# Fitting a nanobody to a helical face of an aldolase

The surface covered by the binder in this run was mostly helical, with a piece of strand and a few loop residues completing it. It belonged to 2,4-dihydroxyhept-2-ene-1,7-dioic acid aldolase from Alphaproteobacteria, of which the sequence used may be a single domain. The binder was a nanobody (VHH) of 119 residues.

Target sequence: MNRLITRGAVTTPTASRYLTQLCKHFAHKIPVEYGANSGRADFPGGSCHFDADDATLSLRLEADSEQSLQHIKAVVEDHLVRFGWRESLNITWESR

Starting nanobody: EVQLLESGGGEVQPGGSLRLSCAASGFTFSLSLMSWYRQAPGKQREWVSVITSSGSTYYAESVKGRFTISRDNAKNTLYLQMSSLRAEDTAVYYCAKEDPGVPGWVDYWGQGTLVTVKP

Co-folded model of the target and the binder:
Amino acid sequence: MNRLITRGAVTTPTASRYLTQLCKHFAHKIPVEYGANSGRADFPGGSCHFDADDATLSLRLEADSEQSLQHIKAVVEDHLVRFGWRESLNITWESR
Amino acid sequence: EVQLLESGGGEVQPGGSLRLSCAASGFTFSLSLMSWYRQAPGKQREWVSVITSSGSTYYAESVKGRFTISRDNAKNTLYLQMSSLRAEDTAVYYCAKEDPGVPGWVDYWGQGTLVTVKP
């Protein structure tokens, strides 16, 4: 009923490195499980699943409310952009 | 010590516009997630909008298309441009500094500025 889902993608040759950086950072504050090419971070009000291949970091956000969805998007994007500052990364989010 | 001081509230007719400002000090503003919340009489405080340190913006559905959040890192100031105001926008508006690692967790609140949309 209250599950909202959105997907994001970032084109980058170093997707696994960014996945690891994100997961390591969030693990200081919230439950996180990850390996080299996949991960999950459990935020208050939702979760983000990460998947990396040679060209793409893929994101799947699940949230219990619009507020939680938008806040998780903001936090994940903010950290990714800062970690990838040399590449000028852009996340393309799907609304559906 | 962190200080957030809102200003720009007042009375306005329906359909009108106001710009709120929040002067920030005591932390590295340019690295912070900043947000606006509001509390109408008799209601719980609700989220309105958030802006990331990189400038990405997100809005509650009820204000999307009518409100614009922005920041001026040189002036340590957060803004909320409100347009097409409605009676239901009447509330005390609060500037907030959010914890960058816990979405929706507010570290510090401002004291608020009152916006009244008169019918």

All structures were computed rather than measured, as was every verdict on whether a mutation strengthened binding, weakened it or left it alone. Each trial was made on the best design so far, the incumbent. Residues are numbered sequentially along each chain, without an antibody numbering scheme.

## Trial 1: S53K

After S53K in CDR2, the nanobody was predicted to hold the target more loosely than the starting design did. A small hydroxyl side chain had become a long, positive one. Neither design settled into a reliable pose, so no contact could account for the loss, and serine stayed.

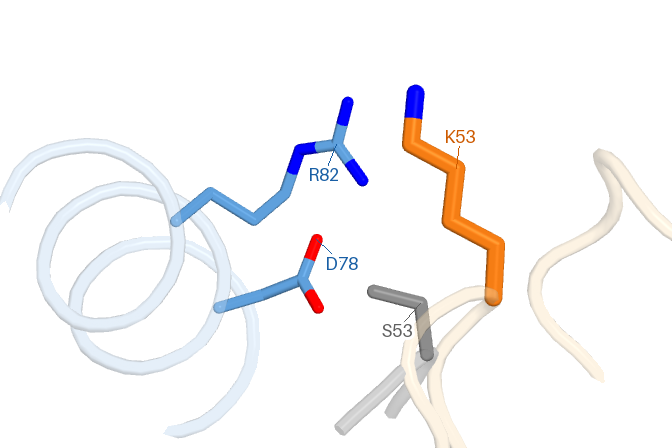
S53K is shown with target D78 and R82, with the old side chain in gray, the new one in orange and target residues in blue. Here and below, any dashes link polar atoms that lie close in one sampled model; a bond that most other predictions lack is treated as absent in the text.

## Trial 2: L31G

Set against the incumbent, L31G in CDR1 was computed to be roughly equivalent. The binder's placement was uncertain with leucine and with glycine. Removing the whole side chain at no evident cost suggested that it contributed little at this stage, but the mutation was not kept.

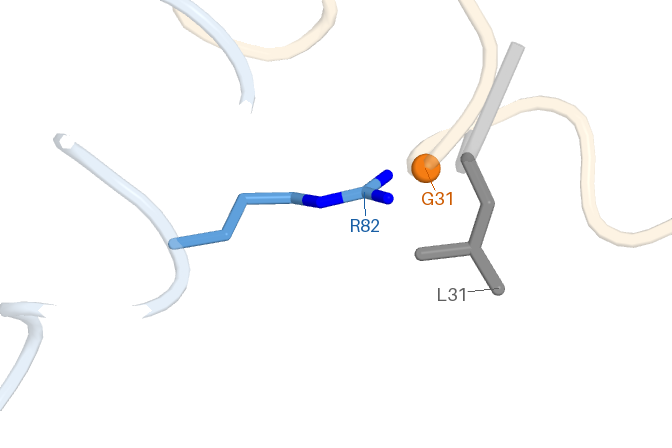
L31G is shown with target R82.

## Trial 3: Y58H

Predicted binding by the Y58H variant trailed that of the incumbent. Histidine put a smaller, more polar ring at this CDR2 position. The larger ring may have mattered, although neither model was definite enough to show what it touched. Tyrosine remained.

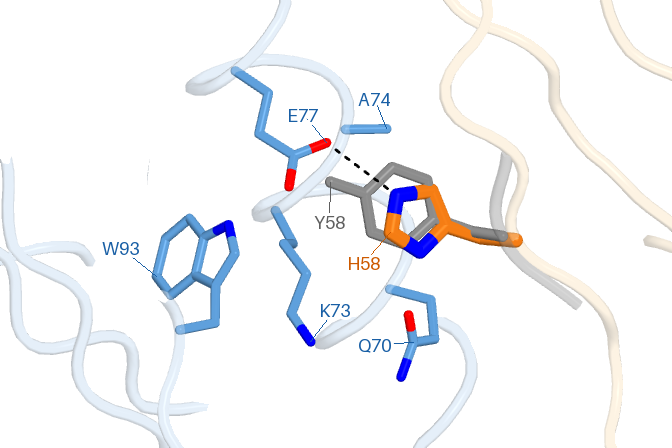
Y58H is shown with target Q70, K73, A74, E77 and W93.

## Trial 4: E98K and G101F

Once E98K and G101F were made in CDR3, the modelled interaction was undermined. One mutation reversed a charge, and the other replaced a flexible glycine with a bulky ring. With no dependable pose before or after, I could not assign the loss to either, and both were dropped.

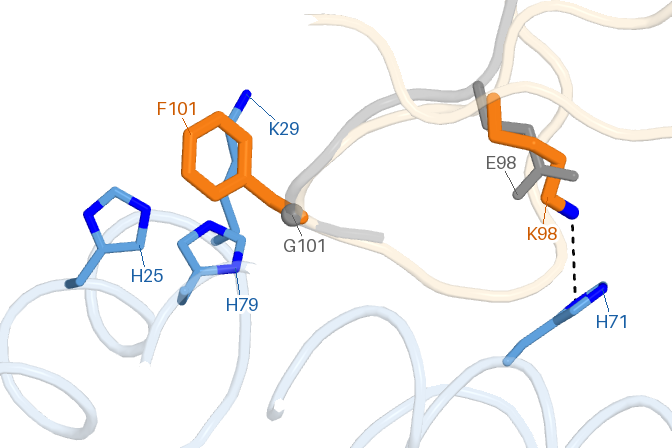
G101F and E98K are shown with target H25, K29, H71 and H79.

## Trial 5: V102I

After V102I, the nanobody was expected to hold on about as tightly as the incumbent. This variant did adopt a defined pose, with I102 of CDR3 resting against target K29 and P44. The extra methyl group nevertheless brought no clear advantage, and the starting design remained the incumbent.

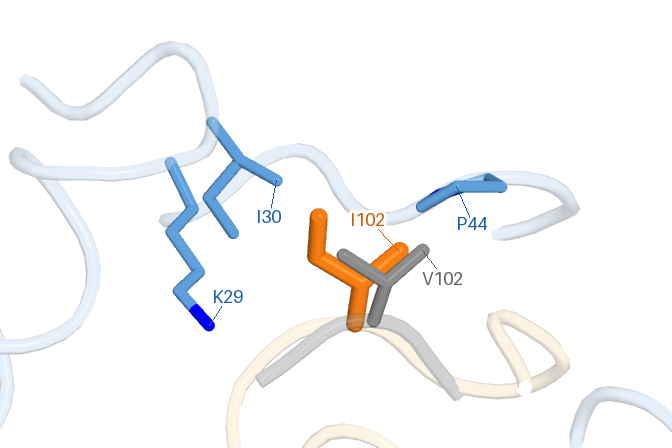
V102I is shown with target K29, I30 and P44.

## Trial 6: S53R and G101K

Compared with the incumbent, S53R with G101K gave stronger predicted binding, and both were carried forward. Where the parent had no settled position, the variant laid R53 of CDR2 against helical target residues D78 and R82. It held D78 by a salt bridge and a backbone hydrogen bond, at the price of sitting near the positive charge of R82. In CDR3, K101 lay against target H25 and K29.

The mutations came together, so neither could take the credit. Since lysine at 53 had fared poorly, any benefit from arginine probably involved more than charge, perhaps the shape and hydrogen bonding of its guanidinium group.

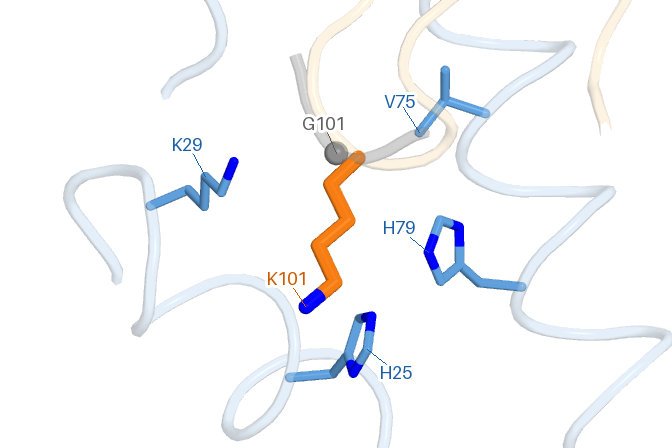
G101K is shown with target H25, K29, V75 and H79.

## Trial 7: Y58F

Computed binding by the Y58F variant surpassed that of the incumbent, which it replaced. Tyrosine had leaned on target Q70, K73 and A74 and hydrogen-bonded to E77. Phenylalanine kept the K73 and A74 contacts, while the binder's framework K64 gained a hydrogen bond to the backbone of target R96.

An alanine methyl group and the hydrocarbon stem of a lysine can form a small nonpolar patch. I inferred that a plain ring suited it better than one with polar atoms, which also fitted the histidine result.

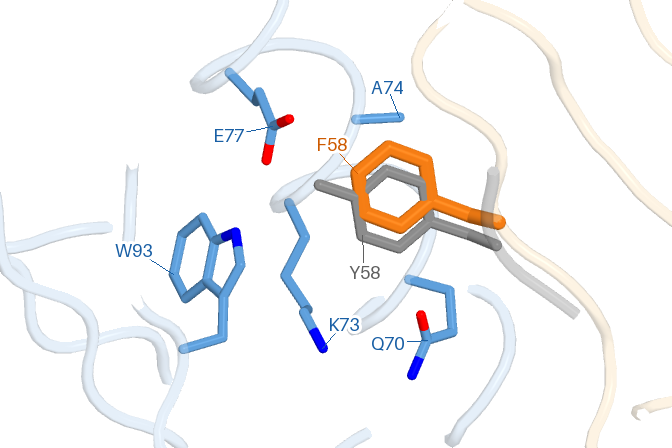
Y58F is shown with target Q70, K73, A74, E77 and W93.

## Trial 8: T52M, D99N and K101S

With T52M, D99N and K101S in place, the predicted interaction was severely undermined. In the incumbent, T52 of CDR2 had sat against target A74 and D78. In CDR3, D99 had formed a salt bridge with target K29, and K101 had touched target H25 and K29.

The variant no longer docked convincingly and was discarded. Methionine may have crowded the helix, or the removal of the CDR3 charges may have hurt, but the trial could not separate these possibilities.

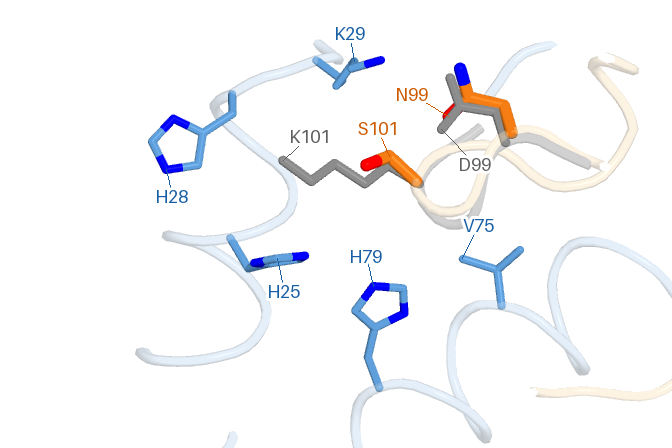
K101S and D99N are shown on the earlier design's pose, with target H25, H28, K29, V75 and H79.

## Trial 9: E98Q

After E98Q, the nanobody was predicted to grip the target more tightly, and it became the incumbent. The CDR3 glutamate had hydrogen-bonded to target H71, whereas glutamine made no persistent contact with the target. The contacts therefore did not explain the gain. One possibility was that a neutral amide cost less to shield from water than a carboxylate.

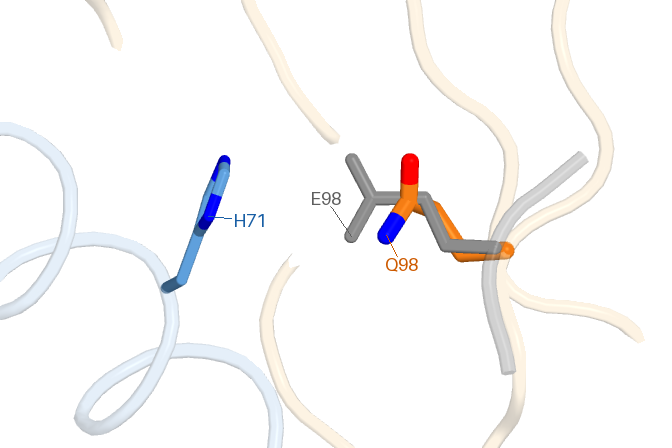
E98Q is shown with target H71.

## Trial 10: F58M

Against the incumbent, F58M came out far weaker in the prediction and was rejected. Phenylalanine had by now covered target K73, A74 and E77, but with methionine the binder lost its defined pose. As methionine is also nonpolar, this stretch of helix seemed to call for a flat, rigid ring as well as hydrophobicity.

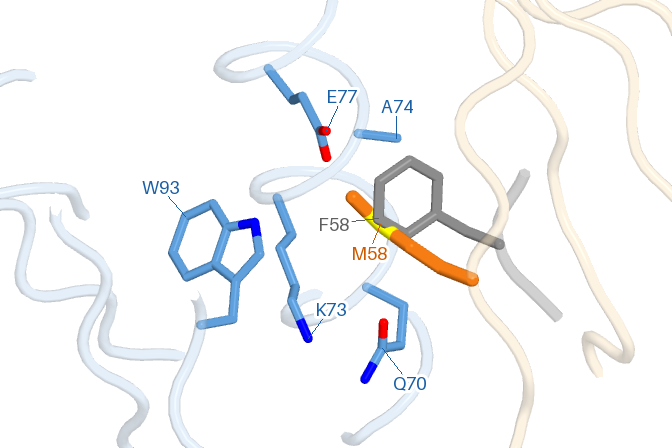
F58M is shown with target Q70, K73, A74, E77 and W93.

## Trial 11: Y59P

Modelled binding by the Y59P variant fell short of the incumbent's, so tyrosine stayed. Both residues only grazed target Q70, but a backbone hydrogen bond from binder G104 to target H71 disappeared. Proline restricts the main chain and lacks an amide hydrogen, so it may have distorted CDR2 and altered how the whole binder sat.

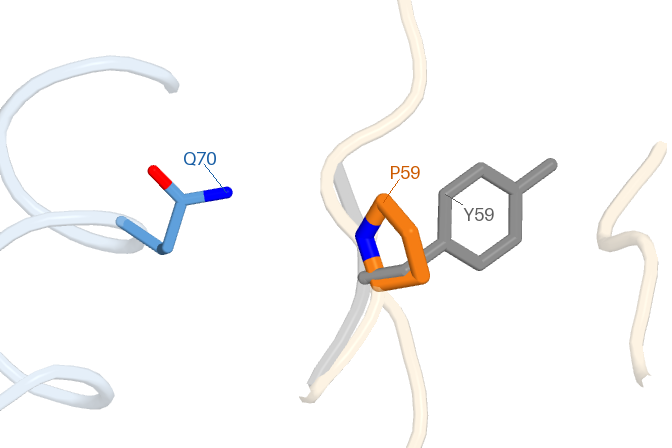
Y59P is shown with target Q70.

## Trial 12: S54N, V102L and P103R

Once S54N, V102L and P103R were made, the predicted interaction was greatly strengthened, and all three were kept. Previously, binder V102 had touched target K29 and P44, while P103 lay on target F43, H71, I72 and V75. Now L102 nestled among target F26, K29, I30, F43 and V75, and R103 merely brushed target P44. In CDR2, N54 was as marginal to target D78 and V81 as serine had been.

Other contacts shifted too. Binder L33 gained target A74, and framework Y37 came against target Q67 and hydrogen-bonded to it. Binder W47 lost its hydrogen bond to target H71, D99 its salt bridge to target K29, and K101 its contact with target H25. Leucine filling a largely hydrophobic patch was an attractive explanation, but no variant isolated it.

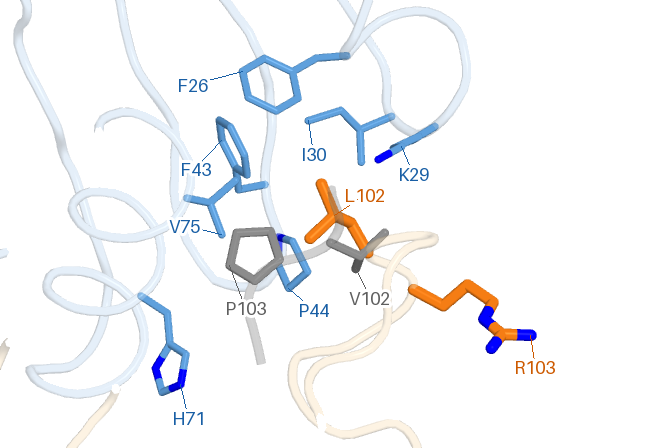
V102L and P103R are shown with target F26, K29, I30, F43, P44, H71 and V75.

## Trial 13: G104Y

After G104Y, the computed hold on the target was about as tight as the incumbent's. Like glycine, tyrosine only skimmed target P44, and binder L102 lost touch with target I30. This CDR3 position apparently had room for a ring but offered it little to rest on. Glycine was retained.

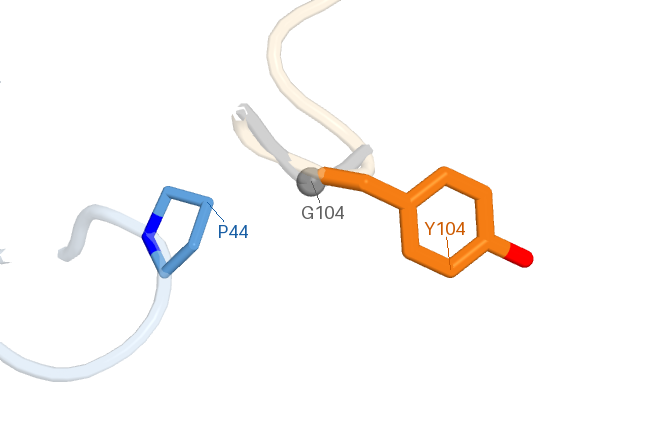
G104Y is shown with target P44.

## Trial 14: T57Y

Beside the incumbent, T57Y was predicted to be about equivalent and was not adopted. Threonine and tyrosine each made only glancing contact with target R96. Although next to binder F58 in CDR2, this side chain seemed to lie outside the working interface.

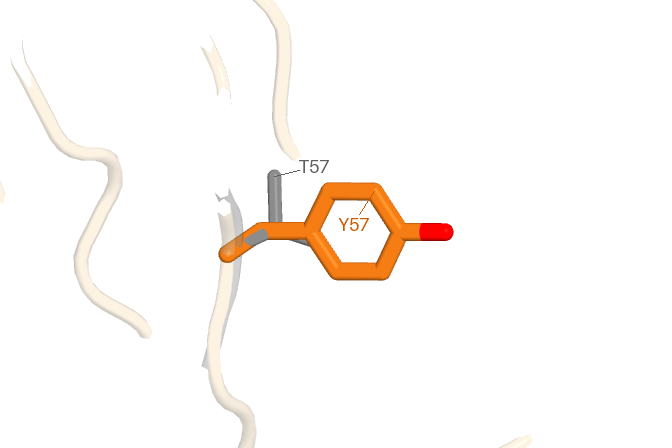
T57Y is shown with no target residue close enough to be drawn.

## Trial 15: T57Q and Y59Q

Expected binding by the variant carrying T57Q and Y59Q resembled that of the incumbent. Q57 gave up the faint contact with target R96, and Q59 stayed at the fringe of target E66, as tyrosine had. Both CDR2 side chains looked peripheral, and neither mutation was kept.

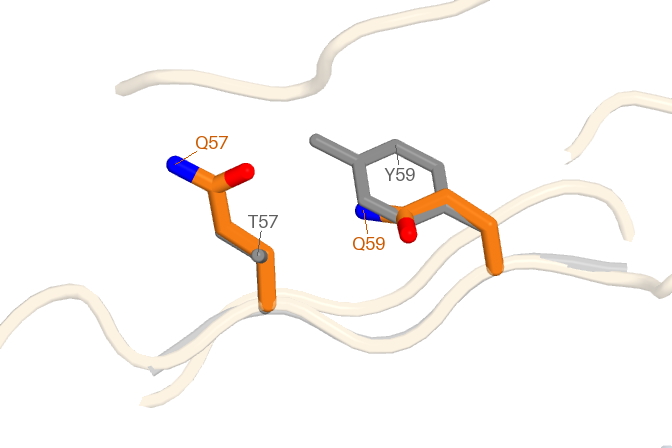
Y59Q and T57Q are shown with no target residue near enough to be drawn.

## Trial 16: G104I

With G104I, the modelled interaction was preserved at about the incumbent's level. Isoleucine hardly reached target P44, much like glycine. Binder Y37 gained a hydrogen bond to target H71, while L102 again lost target I30. Aliphatic bulk achieved no more than aromatic bulk had, and glycine stayed.

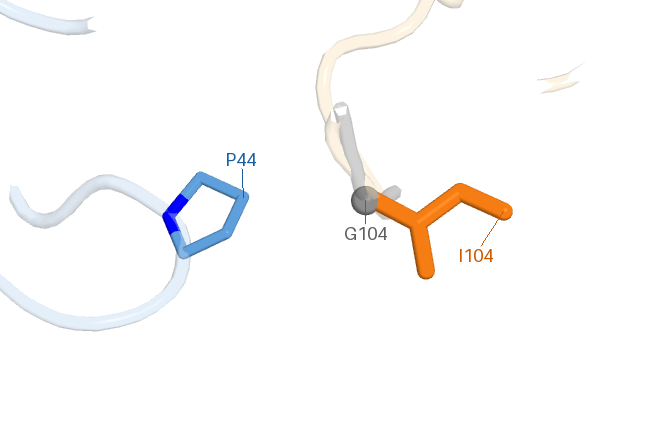
G104I is shown with target P44.

## Trial 17: Y59A

After Y59A, the nanobody was predicted to bind about as tightly as the incumbent, which stayed in place. Alanine, like tyrosine, scarcely met target E66. The ring thus appeared dispensable, supporting the idea that proline had done its harm through the backbone, although that trial used an earlier incumbent.

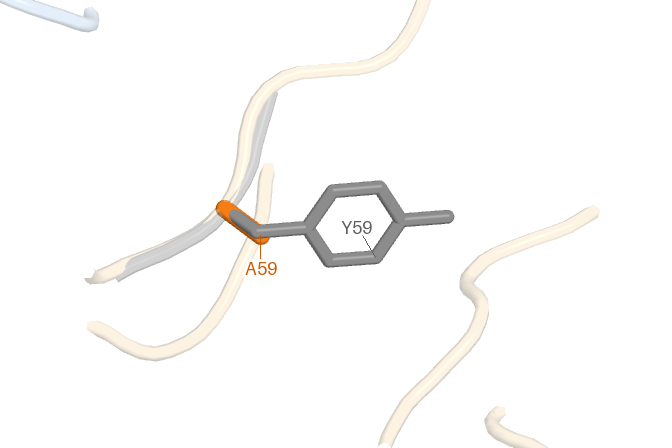
Y59A is shown with no target residue within drawing distance.

## Trial 18: W105T

Relative to the incumbent, W105T was computed to be far weaker and was rejected. The CDR3 tryptophan had spanned target F43 and P44 and helical Q67, S68, H71 and I72, while hydrogen-bonding to the P44 backbone. Threonine made no lasting contact at all.

Binder L33, Y37 and W47 also lost their packing against target A74, Q67 and E66, respectively. New contacts from binder N54 to target V81 and from S56 to target E77 did not compensate. I read the indole as an anchor that helped seat the rest of the binder.

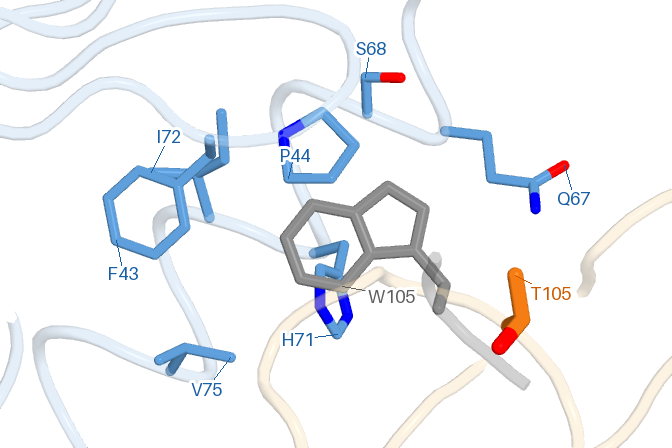
W105T is shown with target F43, P44, Q67, S68, H71, I72 and V75.

## Trial 19: S56R and W105Y

Predicted binding by the variant with S56R and W105Y trailed far behind the incumbent's, and neither was kept. In CDR2, R56 exchanged serine's hydrogen bond to target E77 for packing and a salt bridge. Y105 kept the hydrogen bond to the target's P44 backbone, still touched P44, Q67, S68 and H71, and added a hydrogen bond to S68. However, it no longer reached target F43 or I72.

Packing was also lost between binder Y37 and target Q67, and between binder W47 and V50 and target H71. The smaller ring's missing hydrophobic contacts were a plausible cause, consistent with W105T, though the arginine could not be ruled out.

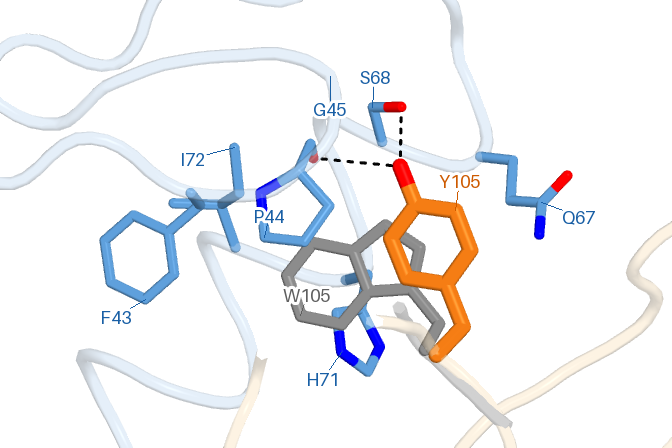
W105Y is shown with target F43, P44, G45, Q67, S68, H71 and I72.

## The final design

The best design was the one from trial 12, carrying S53R, S54N, Y58F, E98Q, G101K, V102L and P103R. It was predicted to bind far better than the starting nanobody, and its interface was modelled with confidence.

Final sequence: EVQLLESGGGEVQPGGSLRLSCAASGFTFSLSLMSWYRQAPGKQREWVSVITRNGSTFYAESVKGRFTISRDNAKNTLYLQMSSLRAEDTAVYYCAKQDPKLRGWVDYWGQGTLVTVKP

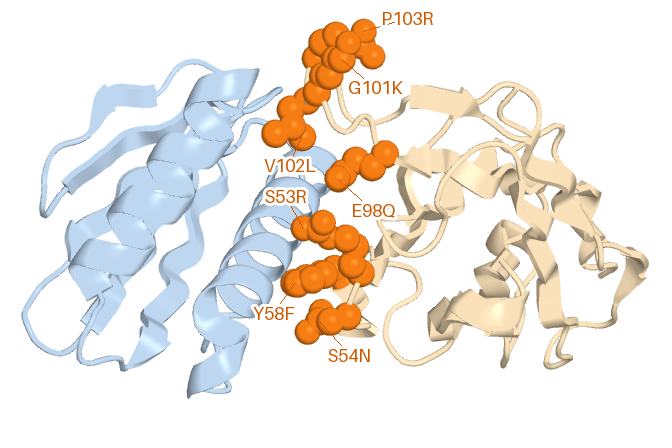
The final complex is shown with the target in pale blue, the binder in pale orange and the side chains that differ from the start as orange spheres.

## What this target wants from a binder

The predictions favored well-fitted hydrophobic side chains at the heart of the interface. At binder position 105, that meant tryptophan, large enough to bridge from target F43 and P44 to the helix around H71 and I72. At 58, it meant phenylalanine lying over target K73 and A74. The best design also placed leucine 102 among target F26, I30, F43 and V75, and paired arginine 53 with target D78, though each arrived alongside other mutations.

Around these, binder L33, V50 and T52 and framework Y37 and W47 lined the helix. Hydrogen bonds ran from binder S56, E61, K64 and P100 to target E77, E66, R96 and K29, respectively. None of these supporting residues was tested alone. At binder position 98, neutral glutamine was favored over glutamate.

The predictions argued against a smaller residue at 105, a flexible or more polar one at 58, proline at 59, and the combination of T52M, D99N and K101S. The other substitutions at binder positions 57, 59 and 104 made little difference. Individual polar contacts were a poor guide: Y58F and E98Q each surrendered a hydrogen bond and improved predicted binding, while a new salt bridge did not rescue a design that had lost its tryptophan.